The target was a bacterial response regulator transcription factor, possibly a single domain of the full protein.

Target sequence: MAWAIDFPLPIFAPIPPGGKLTLREEEVLQLVSLGLTNAEIGQVLELSPHTVKTHLDNILNKLGLYNRTQAAVWAAKHGRV

Starting minibinder sequence: SLLRAIRVVIRAVRRNLREIRADPNGDRRHERQLESILRRLERAARRVEAIIAAAGGDEGAVPPAYLREAQRLVAEFLRVRRAIRRARAQ

Folding the sequences together gives this model.
Amino acid sequence: MAWAIDFPLPIFAPIPPGGKLTLREEEVLQLVSLGLTNAEIGQVLELSPHTVKTHLDNILNKLGLYNRTQAAVWAAKHGRV
Amino acid sequence: SLLRAIRVVIRAVRRNLREIRADPNGDRRHERQLESILRRLERAARRVEAIIAAAGGDEGAVPPAYLREAQRLVAEFLRVRRAIRRARAQ
């Protein structure tokens, strides 16, 4: 019996992509890739931190990701696709 | 990509610069700070753009130092923007 090498399994089930990112969501993701916090993104985009978090949550769901670090990595990698 | 992110930040800085220029109570010190940040962001963007063009569009050719510079300039911008917002709050 062969065992796959285990990284820690995702503790969340992948969420299927839910559609295209809105323009605002694209701007938030771009700023996340610079390492900006939700609060900093909100100040750049004139949004509340709560609104930025909502946008980030939507981005994560749409991309099948589960945290902002993955979004930053994802965004950096796909800026080269 | 870093170039796109710098340009998004540049647009935000330009928006804030227009707002303070239109504010009759605007602090010229803050205006000058935003102008300096904008010039440095624009220069970084031009340099990153030239590197990408020389590399045939390969954004991975951009040295990591440009990411660090963008992060530093964003920190400066957020500090200035916060000062402007605090001045307007009272």

Binding was never measured, and every structure and outcome described here is a computed prediction.

The first variant combined Arg11Asn and Ala12Val in binder helix 1 with Ala70Phe in helix 3. The old residues had no assignable contacts, because the starting design could not be placed reliably on the target. With these mutations installed, the binder was predicted to be about equivalent. Its placement stayed uncertain, and the starting sequence remained the working design.

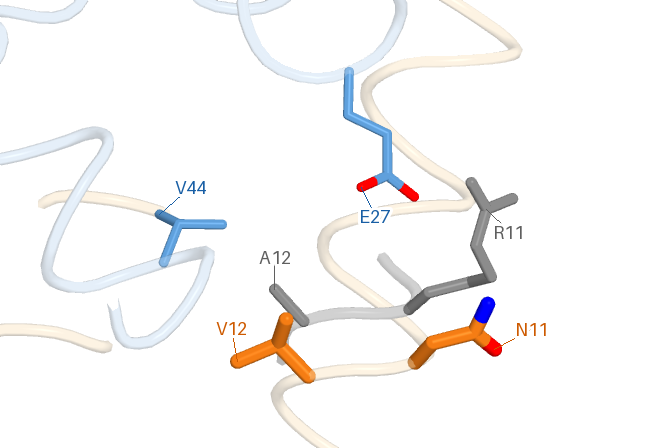
Ala12Val and Arg11Asn near target Glu27 and Val44, with old side chains in gray, new ones in orange and target residues in blue. Throughout, dashed lines are the polar contacts of just the one model drawn; the text follows the consensus of the predictions, so the two can differ.

Ala5Glu, Arg11His and Glu19Asp changed three helix 1 residues without defined partners. Together they were expected to lower affinity and were not kept. This variant also lacked a dependable binding mode, so contacts could not explain the decline.

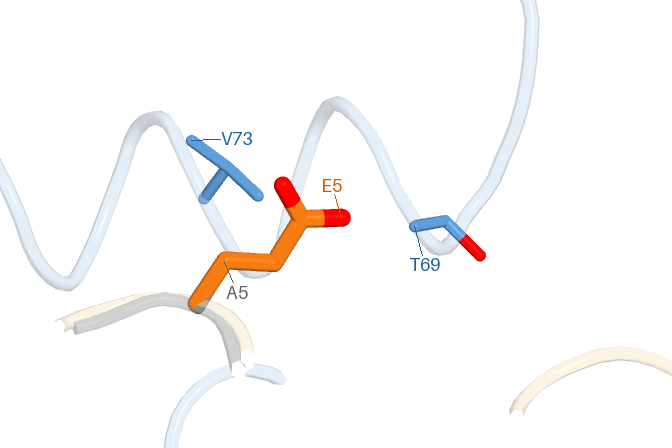
Ala5Glu near target Thr69 and Val73, with the old binder laid onto the new pose.

Arg81Lys exchanged one positive side chain for another in helix 3, where no contacts had been established. The predicted binding outcome relative to the working design was a wash. The complex remained poorly defined, and Arg81 was retained.

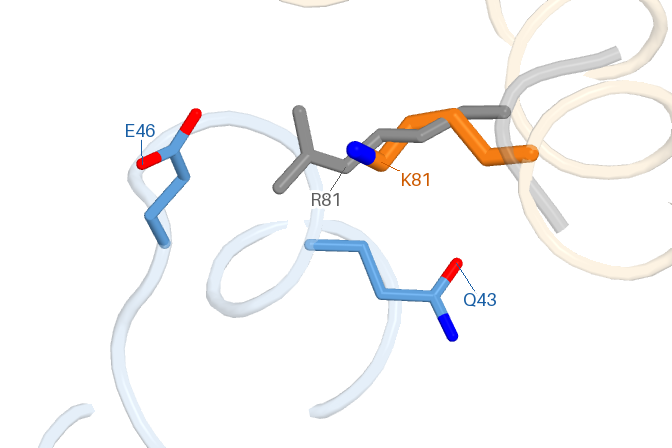
Arg81Lys near target Gln43 and Glu46.

Leu67Met put a more flexible hydrophobic side chain at another helix 3 position with no known partner. Affinity was predicted to stay put. No reliable placement emerged, and the mutation was set aside.

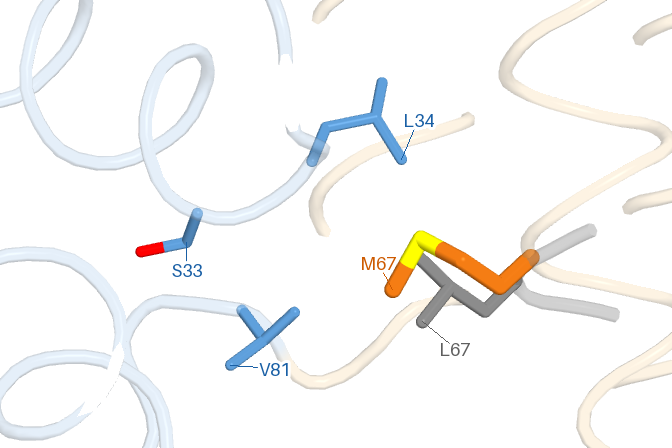
Leu67Met near target Ser33, Leu34 and Val81.

Val74Tyr introduced a large aromatic side chain into helix 3, replacing a valine whose contacts were also undefined. Applied to the working design, it was predicted to disfavor binding and was dropped. The added bulk may have been hard to accommodate, although the structure was too uncertain to show this.

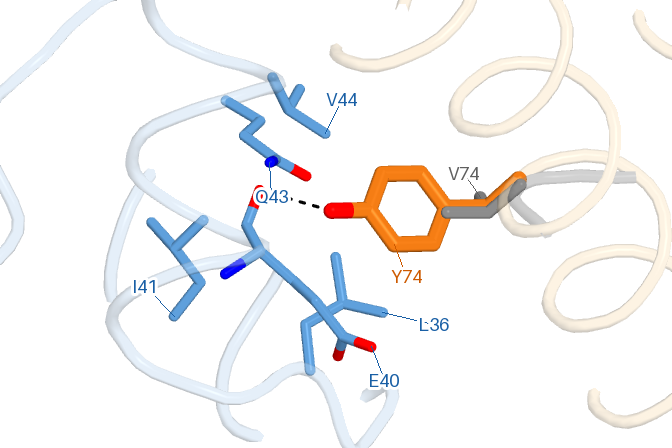
Val74Tyr near target Leu36, Glu40, Ile41, Gln43 and Val44, with the old binder laid onto the new pose.

Ala5Thr added a hydroxyl and a methyl group to a helix 1 residue with no assigned contacts. With it installed, the binder was predicted to be far superior, and it became the working design. The binder now had a defined position, with Thr5 hydrogen-bonded to target Gln30 and resting against both Gln30 and Leu34. A small, partly polar side chain plausibly suited this mixed polar and hydrophobic patch.

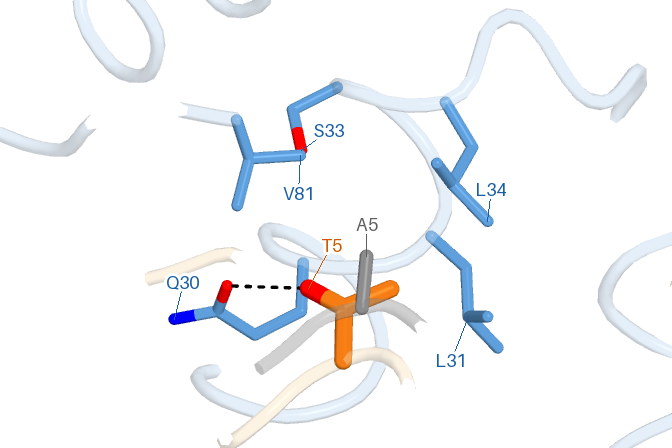
Ala5Thr near target Gln30, Leu31, Ser33, Leu34 and Val81.

Pro63Glu, Ala70Ser and Arg81Met were made together. Binder Pro63, in a loop, had no persistent contact, Ala70 grazed target Leu34, and Arg81 lay against target Gln43 and formed a salt bridge with Glu46. The combination was expected to lower affinity sharply and was discarded. The defined binding mode disappeared. Methionine could not preserve the charge pair, but its effect was inseparable from those of the other mutations.

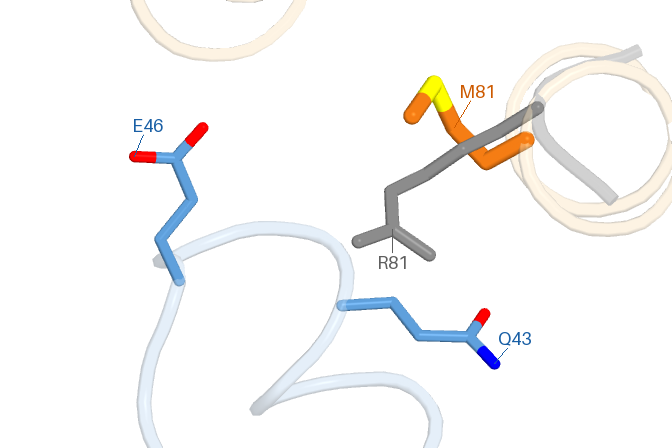
Arg81Met near target Gln43 and Glu46.

Another variant carried Thr5Gln, Arg15Trp and Glu59Asp. Binder Thr5 had engaged target Gln30 and Leu34, Arg15 in helix 1 had hydrogen-bonded to the target Val44 backbone and leaned on Glu46, and the loop residue Glu59 had rested on target Arg80. The predicted outcome was a large loss, so Thr5, Arg15 and Glu59 stayed. The variant could not be placed reliably. Crowding at position 5 and removal of the arginine's hydrogen bond were both possible causes.

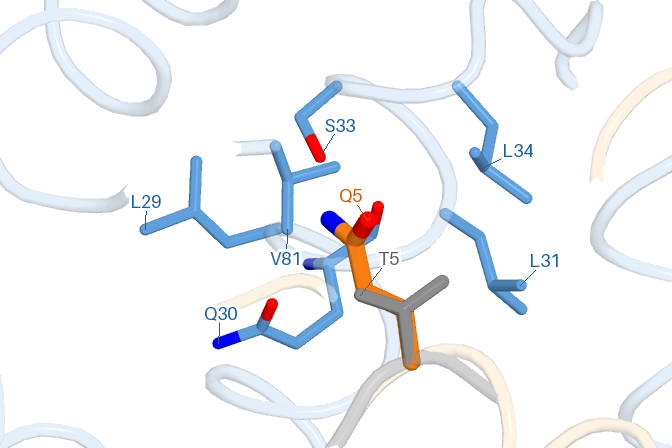
Thr5Gln near target Leu29, Gln30, Leu31, Ser33, Leu34 and Val81, with the variant laid onto the earlier design's pose.

Thr5Ala was combined with Ala44Leu and Arg81His. Binder Thr5 had contacted target Gln30 and Leu34, Arg81 had contacted target Gln43 and Glu46, and Ala44 in binder helix 2 had no stable partner. Affinity was predicted to increase greatly, and all three mutations entered the working design. Ala5 kept the packing without the hydrogen bond, His81 only brushed Gln43, and Leu44 made no lasting target contact. Elsewhere, binder Ser1 gained a backbone-to-backbone hydrogen bond with target Ala75, while Leu78 packed against target Gln43 and Arg82 hydrogen-bonded to it. The threonine hydroxyl was therefore dispensable in this setting. Leu44 may have influenced the binder's own helix packing, but no mutation could be credited individually.

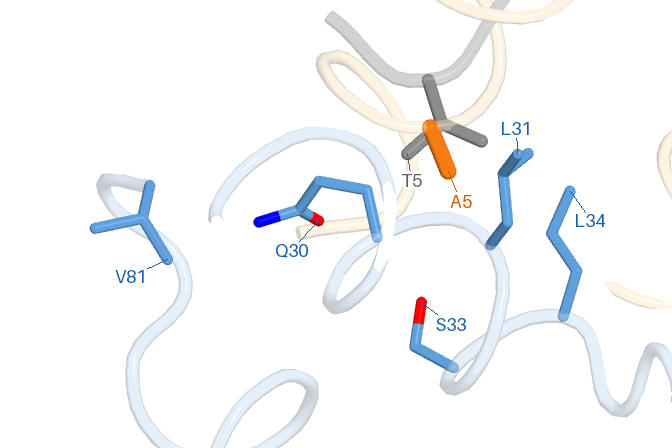
Thr5Ala near target Gln30, Leu31, Ser33, Leu34 and Val81.

Ala12Arg, Arg15Gln and Ala70Leu followed. Binder Ala12 had sat against target Val44, Arg15 had bonded to the Val44 backbone and formed a salt bridge with target Glu46, and Ala70 had skimmed target Leu34. Applied to the working design, the set was predicted to disfavor binding strongly and was not adopted. No dependable binding mode survived. A long, charged residue may have fitted poorly against Val44, and glutamine lacked the charge to pair with Glu46.

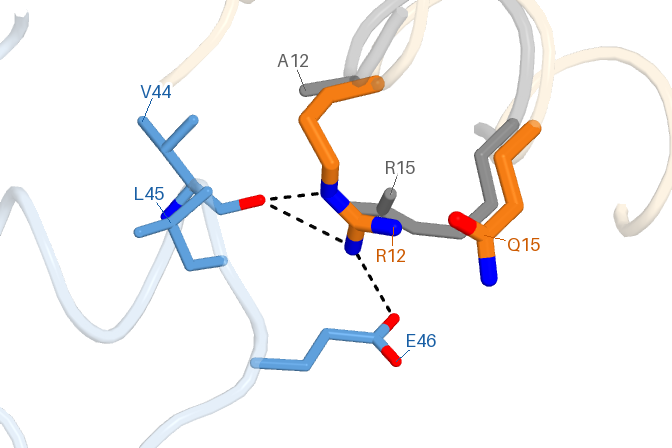
Ala12Arg and Arg15Gln near target Val44, Leu45 and Glu46.

Arg4Ser was tested with Leu67Lys and Ala70Met. Arg4, in binder helix 1, had formed a salt bridge with target Glu26 and packed against Gln30. Binder Leu67 had lightly touched target Ser33 and Leu34, and Ala70 had lightly touched Leu34. The resulting binder was predicted to be far inferior and was rejected. Its position became uncertain, perhaps because serine offered little packing or because charge and bulk had been added beside hydrophobic Leu34.

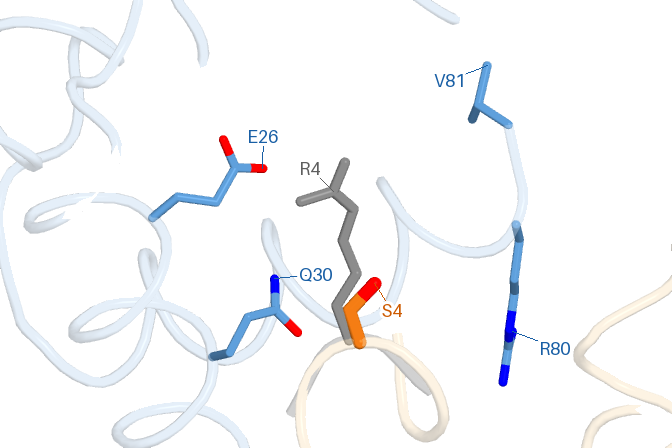
Arg4Ser near target Glu26, Gln30, Arg80 and Val81.

Asp27Ser removed a negative charge from a binder loop residue that had no consistent target contact. It was expected to leave affinity intact and was not carried forward. Ser27 likewise found no lasting partner, consistent with a position outside the interface.

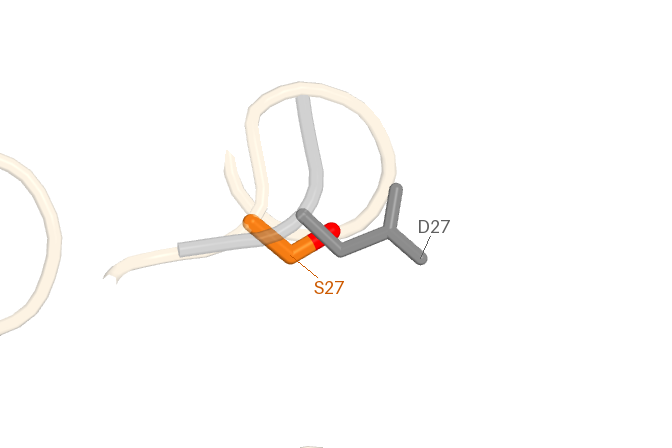
Asp27Ser, with no target residue close enough to be drawn.

Arg4Asn, Glu59Thr and Gln71Tyr altered three contacting residues. Binder Arg4 had paired with target Glu26 and packed on Gln30, Glu59 had rested against target Gly79, and Gln71 in helix 3 had hydrogen-bonded to the target Leu34 backbone. The predicted outcome against the working design was a large loss, and the variant was dropped. It had no reliable binding mode. A rigid tyrosine ring may have been unable to reproduce the backbone bond, although this mutation was not isolated.

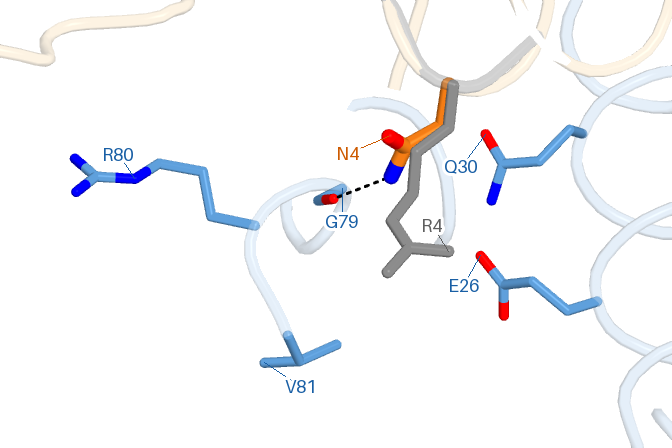
Arg4Asn near target Glu26, Gln30, Gly79, Arg80 and Val81.

Arg11Asp and Ala12Phe were joined by Glu59Lys. Binder Arg11 had formed a salt bridge with target Glu27, Ala12 had packed against target Val44, and Glu59 against target Gly79. Affinity was predicted to decrease steeply, and the working design was unchanged. Asp11 had no steady contact, Phe12 spread across target Glu27, Val44 and Leu45, and Lys59 stayed on Gly79. Binder Leu67 gained packing on target Leu34, but Arg15 lost both its bond to the Val44 backbone and its salt bridge with target Glu46. The charge reversal near Glu27 was probably unfavorable, and the phenyl ring may have displaced Arg15.

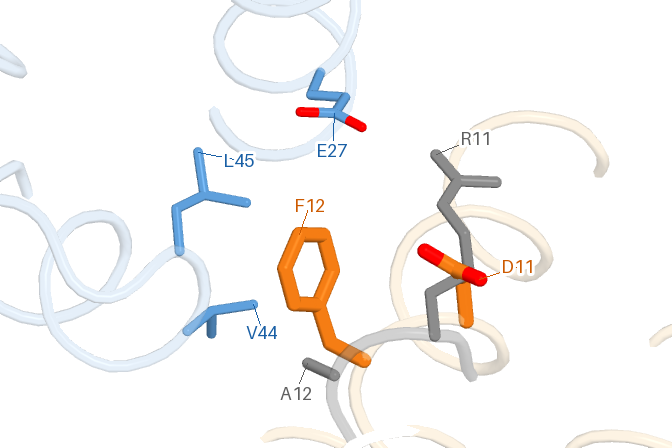
Ala12Phe and Arg11Asp near target Glu27, Val44 and Leu45.

Leu78His replaced a helix 3 leucine that had packed against target Glu40 and Gln43. Applied alone, it was predicted to disfavor binding strongly, and Leu78 was retained. His78 still touched Glu40 and formed a hydrogen bond to Gln43, while binder Leu67 gained packing on target Leu34. These additions evidently did not compensate. Leucine probably fitted the nonpolar portions of the two target side chains better than a flat, polar ring did.

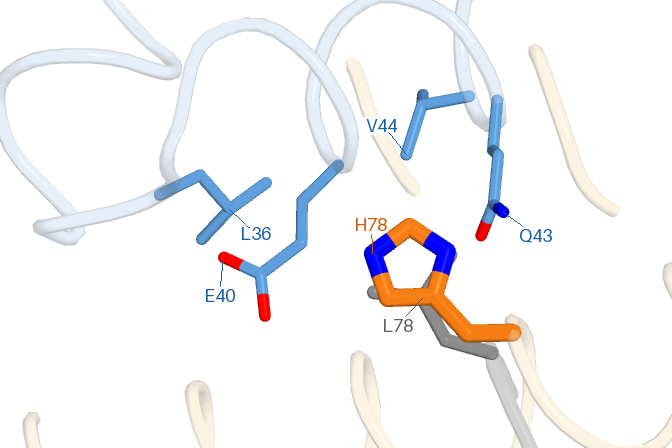
Leu78His near target Leu36, Glu40, Gln43 and Val44.

Val9Trp, Leu67Tyr and Arg82His introduced three aromatic rings. Val9 in binder helix 1 had grazed target Leu31 and Leu34, Leu67 had grazed target Ser33 and Leu34, and Arg82 in helix 3 had hydrogen-bonded to target Gln43. With these installed, the binder was predicted to be far inferior and was not kept. Its placement became unreliable, suggesting that the light contacts around Leu34 did not signify room for large rings.

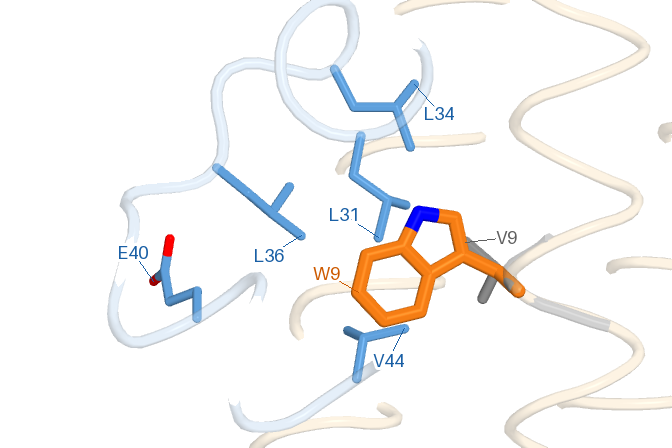
Val9Trp near target Leu31, Leu34, Leu36, Glu40 and Val44, with the variant laid onto the earlier design's pose.

Arg4Asn was revisited with Arg11Lys and Gln71Arg. Binder Arg4 and Arg11 had paired with target Glu26 and Glu27, respectively, and Gln71 had bonded to the target Leu34 backbone. The set was expected to leave affinity about the same and was not adopted. Asn4 lost the salt bridge but still packed on target Gln30, Lys11 preserved the pairing with Glu27, and Arg71 kept the backbone bond while also packing against Leu34. Binder Arg82 lost its bond to target Gln43. The Glu26 salt bridge thus appeared dispensable here, making Glu59Thr or Gln71Tyr a likelier source of the earlier loss involving Arg4Asn.

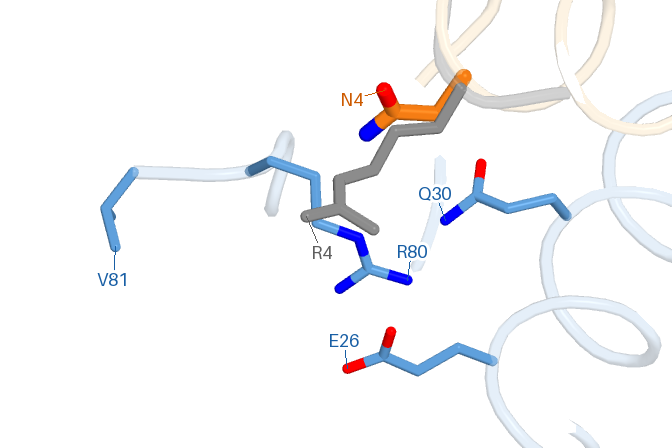
Arg4Asn near target Glu26, Gln30, Arg80 and Val81.

Glu59Met and Pro64Ala were combined with His81Arg. Binder Glu59 had packed on target Gly79, Pro64 near the start of helix 3 had no stable partner, and His81 had only brushed target Gln43. The predicted binding outcome was a gain, and this variant became the working design. Arg81 packed against Gln43, hydrogen-bonded to its backbone and formed a salt bridge with target Glu46. Met59 lightly touched target Lys77 and Gly79, and Ala64 made no lasting contact. Binder Arg85 also paired with Glu46, and binder Glu19 no longer lay close to that like charge, although Arg82 lost its bond to Gln43. Better charge matching around Glu46 was a plausible reason, but the three contributions were not separated.

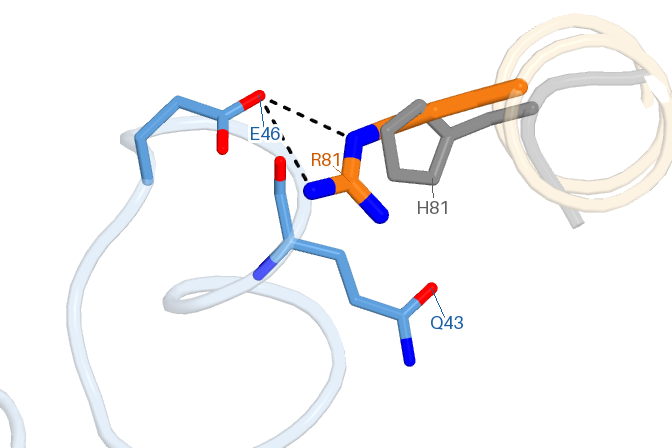
His81Arg near target Gln43 and Glu46.

Ala12Gly, Gln71Ile and Arg81Glu were then applied. Binder Ala12 had packed on target Val44, Gln71 had bonded to the target Leu34 backbone, and Arg81 had engaged target Gln43 and Glu46. Affinity was predicted to decrease greatly, and the variant was discarded. It could not be placed reliably. Glycine removed a packing methyl group, isoleucine offered no side-chain hydrogen bond, and glutamate would have faced a like charge, so any of the three could have contributed.

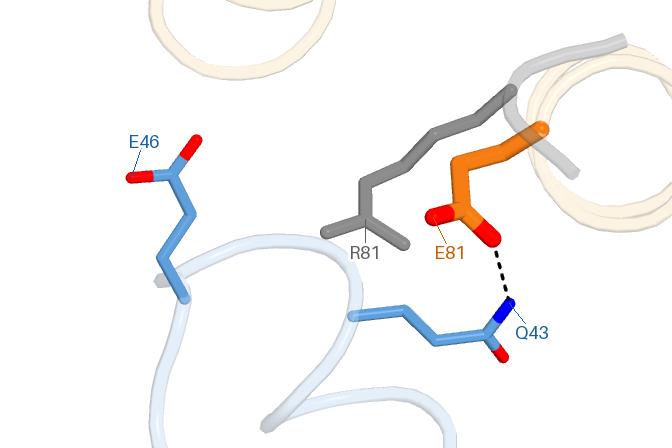
Arg81Glu near target Gln43 and Glu46.

The best design overall was the working design obtained with Glu59Met, Pro64Ala and His81Arg: SLLRAIRVVIRAVRRNLREIRADPNGDRRHERQLESILRRLERLARRVEAIIAAAGGDMGAVPAAYLREAQRLVAEFLRVRRAIRRARAQ

It had a confidently modelled interface and was predicted to bind far better than the start. Because positions 5 and 81 had reverted, it differed only by Ala44Leu, Glu59Met and Pro64Ala. None of these residues made more than a glancing target contact, so they may have acted indirectly, by supporting the arrangement of the binder's helices.

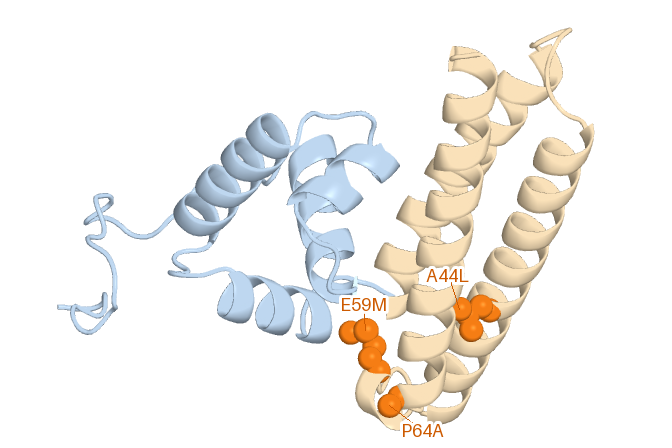
The whole final complex, with the target in pale blue, the binder in pale orange and side chains that differ from the start as orange spheres.

The predictions favored an interface carried by binder helices 1 and 3, with compact nonpolar residues at its center. Ala5 met target Gln30 and Leu34, where threonine was also accommodated, Val8 met target Glu27 and Leu31, and Ala12 met target Val44. Binder Leu67, Val74 and Leu78 covered target Leu34, Leu36 and the Glu40, Gln43 and Val44 patch, respectively. Around this center, the predictions favored positive residues facing the target's glutamates: arginine or lysine at binder position 11 for Glu27, arginines at 81 and 85 for Glu46 and, less critically, Arg4 for Glu26. Hydrogen bonds to the target backbone came from binder Ser1 (to Gln30 and Ala75), Arg15 (to Val44), glutamine or arginine at 71 (to Leu34) and Arg81 (to Gln43).

The clearest changes to avoid were histidine at binder position 78 and, on less certain structural evidence, tyrosine at 74, each tested alone. The predictions also argued against acidic residues at 11 or 81, large side chains at 9 or 12, and loss of the backbone hydrogen bonds at 15 or 71, although those changes were only tested alongside other mutations.